The target is the DPH-type MB domain of diphthamide biosynthesis protein 4 from Yarrowia lipolytica.

Target sequence: VFDLTELEEREDADGMFSWYKPCRCGEAGGYVLTEEHLENNEKYYEGVDVQFHEIVVQCGTCSLWITVQYG

Starting binder: PSAEERFERARREDVVFLRRALREGRIGGSAQYRFLKLIRNASVNQLERVVRDLERIRRSIDIPALPSASARKAFNSILKMSRSRLARKRQ

All structures and binding effects here come from computation, not experiment.

## Variant 1

Problem: What does S70Q+R85Y+R88Y do to the starting binder, our first template?

Solution: Predicted affinity falls sharply, so the template stays. In the binder's fourth helix, S70 hydrogen-bonds to target T5, while R85 and R88 bond to the backbone of target G15 and A13. The variant cannot be placed reliably, leaving its contacts and each mutation's share of the damage unknown.

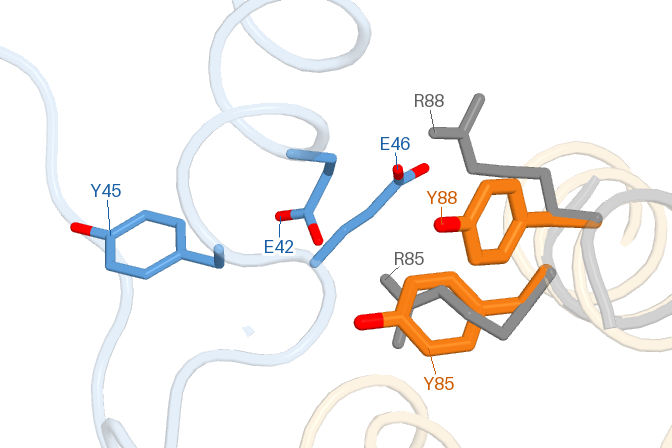
R85Y and R88Y near target E42, Y45 and E46 (blue), with old side chains gray, new ones orange and the old binder overlaid on the new pose. The close-ups each come from a single predicted structure, whose polar contacts are dashed; the text follows the consensus of the predictions, so the two can differ.

## Variant 2

Problem: How does E4D+Y33W fare?

Solution: It comes out ahead in the prediction and becomes the template. In helix 2, W33 keeps the tyrosine's packing against target L38, Y70 and G71, still hydrogen-bonds to E42, and also reaches E39. The larger ring plausibly covers this patch better. Binder position 4 makes no lasting contact, though its contribution cannot be separated.

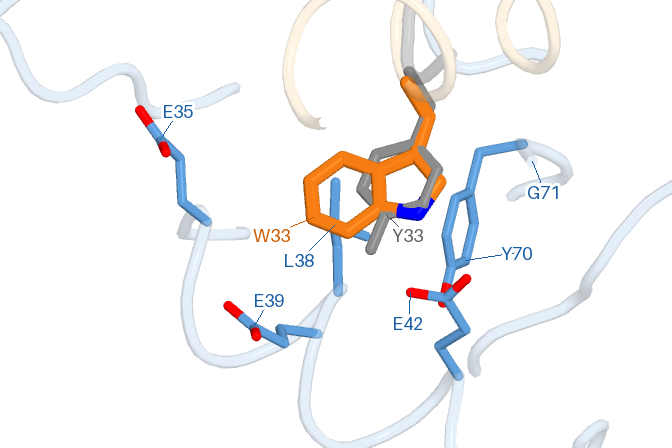
Y33W among target L38, E39, E42, Y70 and G71.

## Variant 3

Problem: What follows from D14N+G29Y?

Solution: The pair is predicted to be damaging and is dropped. Loop residue Y29 keeps glycine's backbone hydrogen bond to target D3 and adds packing that includes L4, F52 and Q69. Meanwhile, binder W33 loses its hydrogen bond to target E42, and position 14 stays off the interface. These mixed changes offer no clear explanation.

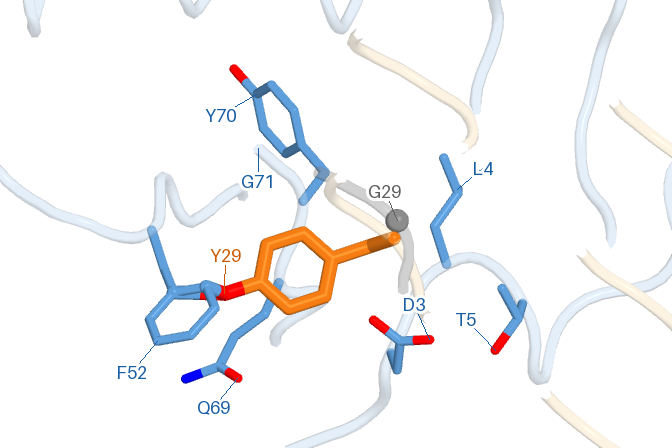
G29Y beside target D3, L4, F52 and Q69.

## Variant 4

Problem: Where does G28N+L36N land?

Solution: It finishes behind in the prediction, and the template holds. Binder L36 rests against target W19 and E35, whereas N36 hydrogen-bonds to E35 but leaves W19. A polar amide may suit that aromatic neighbor less well than leucine. The loop mutation, which puts N28 against target F52, could also matter.

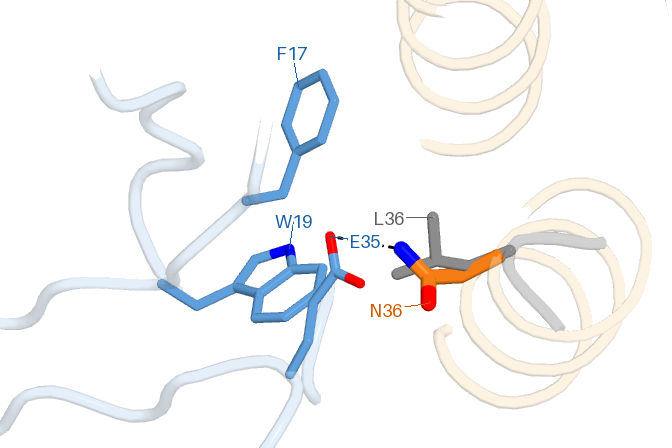
L36N with target F17, W19 and E35.

## Variant 5

Problem: What is the effect of R40K+Q91S?

Solution: Predicted affinity is about unchanged, and the template is kept. Binder R40 forms salt bridges with target E35 and E39, while K40 retains only the one with E39. Keeping a positive charge beside this acidic helix may be enough. Neither residue at the binder's C terminus makes steady contact.

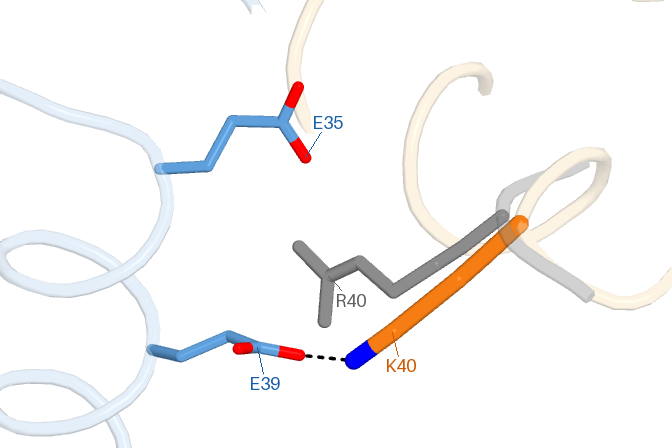
R40K facing target E35 and E39.

## Variant 6

Problem: How does R26M+G29Y+K80R compare with the template?

Solution: Predicted affinity rises, and all three mutations carry forward. Binder K80 only grazes target E9, but R80 forms a salt bridge with it, perhaps helped by arginine's reach. Y29 now lies against target Q51 and F52 and hydrogen-bonds to Q51, a different placement from variant 3. Binder position 26 has no stable contact, and no single mutation can take the credit.

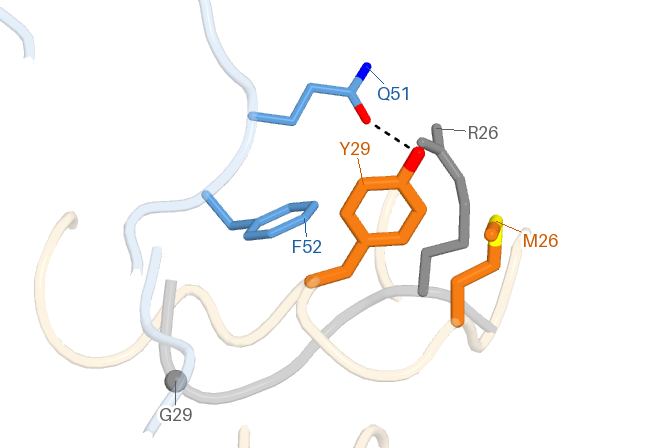
G29Y and R26M with target Q51 and F52, the old binder overlaid on the new pose.

## Variant 7

Problem: What happens with R20H+K73H?

Solution: This variant falls far behind in the prediction and is discarded. Binder K73 lies against target T5 and R20 brushes Q51, but neither histidine holds a contact. Salt bridges from binder K37, R40 and R88 also disappear. Shorter, mostly neutral histidines probably complement this acidic target poorly.

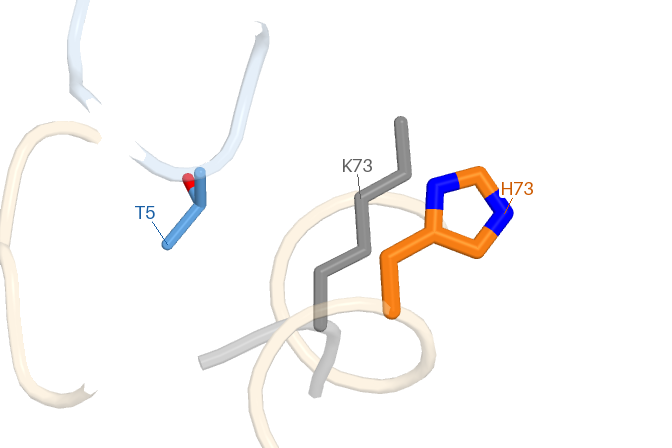
K73H near target T5.

## Variant 8

Problem: What does S77H+R88N change?

Solution: It is predicted to be severely damaging, so the template stands. Binder S77 hydrogen-bonds to target E9, while R88 pairs with E11 and bonds to the A13 backbone. Histidine may crowd the first site, and asparagine lacks arginine's charge and length, but there is no trustworthy model of the complex to check either idea.

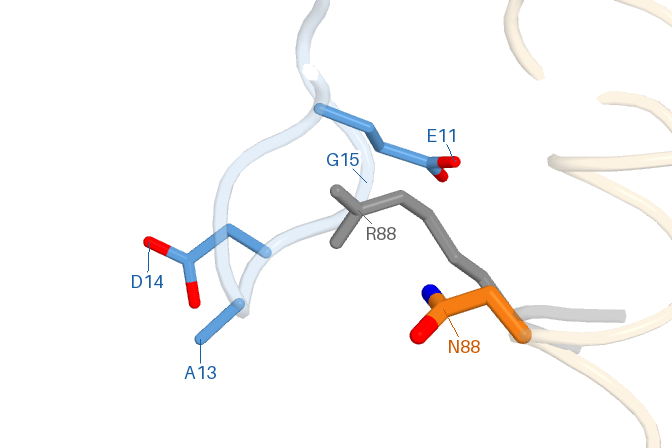
R88N with target E11, A13, D14 and G15, the old binder superimposed on the new pose.

## Variant 9

Problem: How does the reversion W33Y perform?

Solution: Predicted affinity falls, and W33 stays. Tyrosine still touches target L38, E42 and Y70 and picks up G71, but gives up E35, E39 and the hydrogen bond to E42. This lone mutation isolates a preference for tryptophan, probably because its broader ring spans more of the target helix.

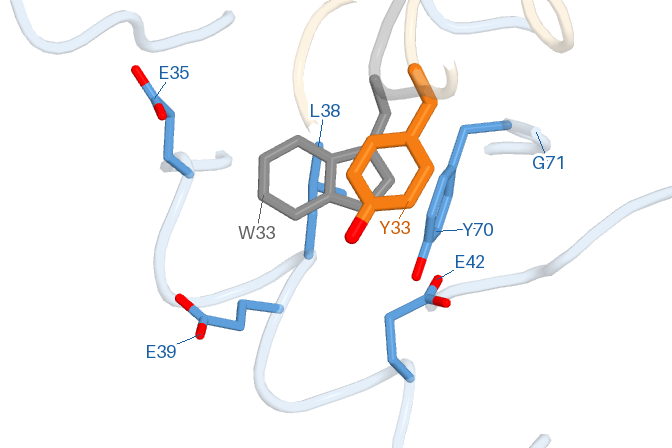
W33Y among target E35, L38, E39, E42 and Y70.

## Variant 10

Problem: What comes of P1Q+I27G?

Solution: The pair is predicted to be advantageous and joins the template. Binder position 27 loses its packing against target D3, while W33 gains a backbone hydrogen bond with target G71. Glycine may let the loop settle differently. Position 1 makes no steady contact either way, but an effect there cannot be excluded.

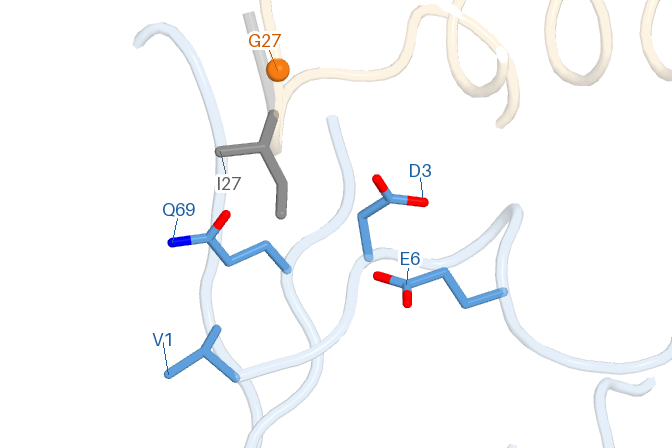
I27G near target V1, D3, E6 and Q69.

## Variant 11

Problem: How does the binder respond to R80F?

Solution: Predicted affinity drops steeply, and R80 is retained. Phenylalanine cannot replace the salt bridge to target E9, and a nonpolar ring is probably a poor neighbor for that carboxylate. The modelled placement is too uncertain to describe new contacts.

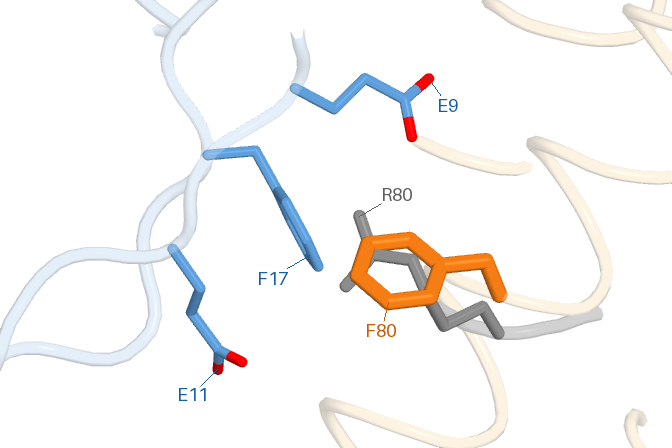
R80F with target E9, E11 and F17.

## Variant 12

Problem: What does D14N do alone?

Solution: It edges slightly ahead in the prediction and enters the template. This helix 1 position has no steady target contact before or after, although binder Q32 now touches target L4 and binder R34 touches target G71. Removing a negative charge may help against an acidic partner, but the contacts give no direct explanation.

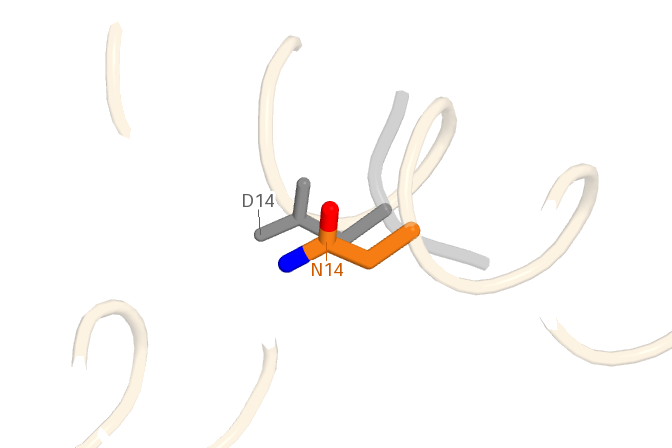
D14N, with no target residue close enough to draw.

## Variant 13

Problem: Where does G28A+W33Y stand?

Solution: It comes out behind in the prediction and is set aside. Binder A28 loses glycine's faint contact with target D3 and Q69. Y33 hydrogen-bonds to target E42 but again surrenders E35 and E39. That fits variant 9, although alanine's share is unknown.

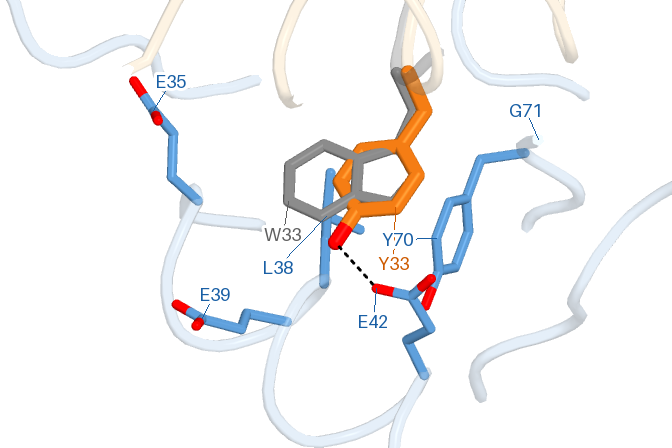
W33Y beside target E35, L38, E39, E42 and G71.

## Variant 14

Problem: What results from Y29G+W33Y?

Solution: Predicted affinity falls a long way, leaving the template in place. Binder G29 regains a backbone bond to target D3 but abandons Q51 and F52, and Y33 loses target E35 and E39. Backbone bonds from binder S30 and R34 to target G71 also vanish. Shrinking both aromatic contacts together probably accounts for the large drop.

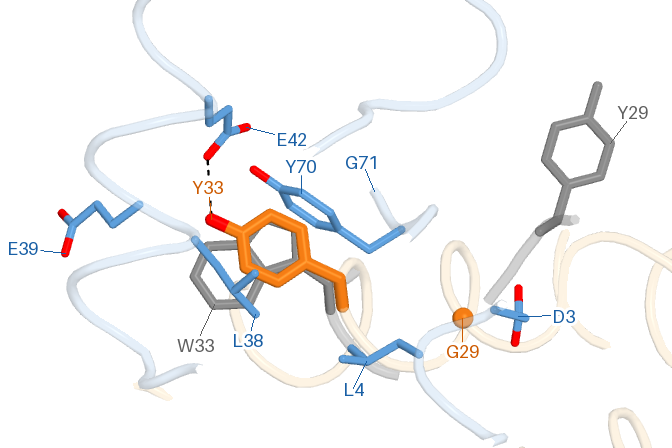
Y29G and W33Y with target D3, L4, L38, E39, E42 and G71.

## What the predictions favor

The best design is variant 12, which carries P1Q+E4D+D14N+R26M+I27G+G29Y+Y33W+K80R. It is far ahead of the start in predicted affinity, with a confidently modelled interface.

Final binder: QSADERFERARRENVVFLRRALREGMGGYSAQWRFLKLIRNASVNQLERVVRDLERIRRSIDIPALPSASARKAFNSILRMSRSRLARKRQ

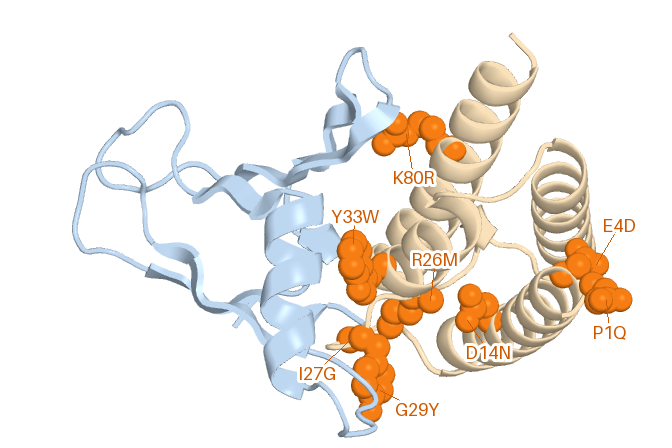
The final complex, with the target pale blue, the binder pale orange and side chains that differ from the start as orange spheres.

The predictions favor an aromatic and hydrophobic center. Tryptophan at binder position 33, covering target E35, L38, E39, Y70 and G71, has the clearest support. Y29 against target Q51 and F52, and L36 against target F17 and W19, also look useful, though they are only varied alongside other mutations.

Around that center, the models prefer positive side chains facing the target's glutamates: K37 at target E42, arginine or lysine at 40 beside E39, and R80 at E9. Along the binder's fourth helix, S70, S77 and S84 supply hydrogen bonds, K73 rests on target T5, and R85 and R88 reach the backbone of target G15 and A13.

The changes to avoid, by these predictions, are tyrosine at binder position 33, phenylalanine at 80, and combinations that strip the fourth helix of its positive charges and small hydrogen-bonding serines.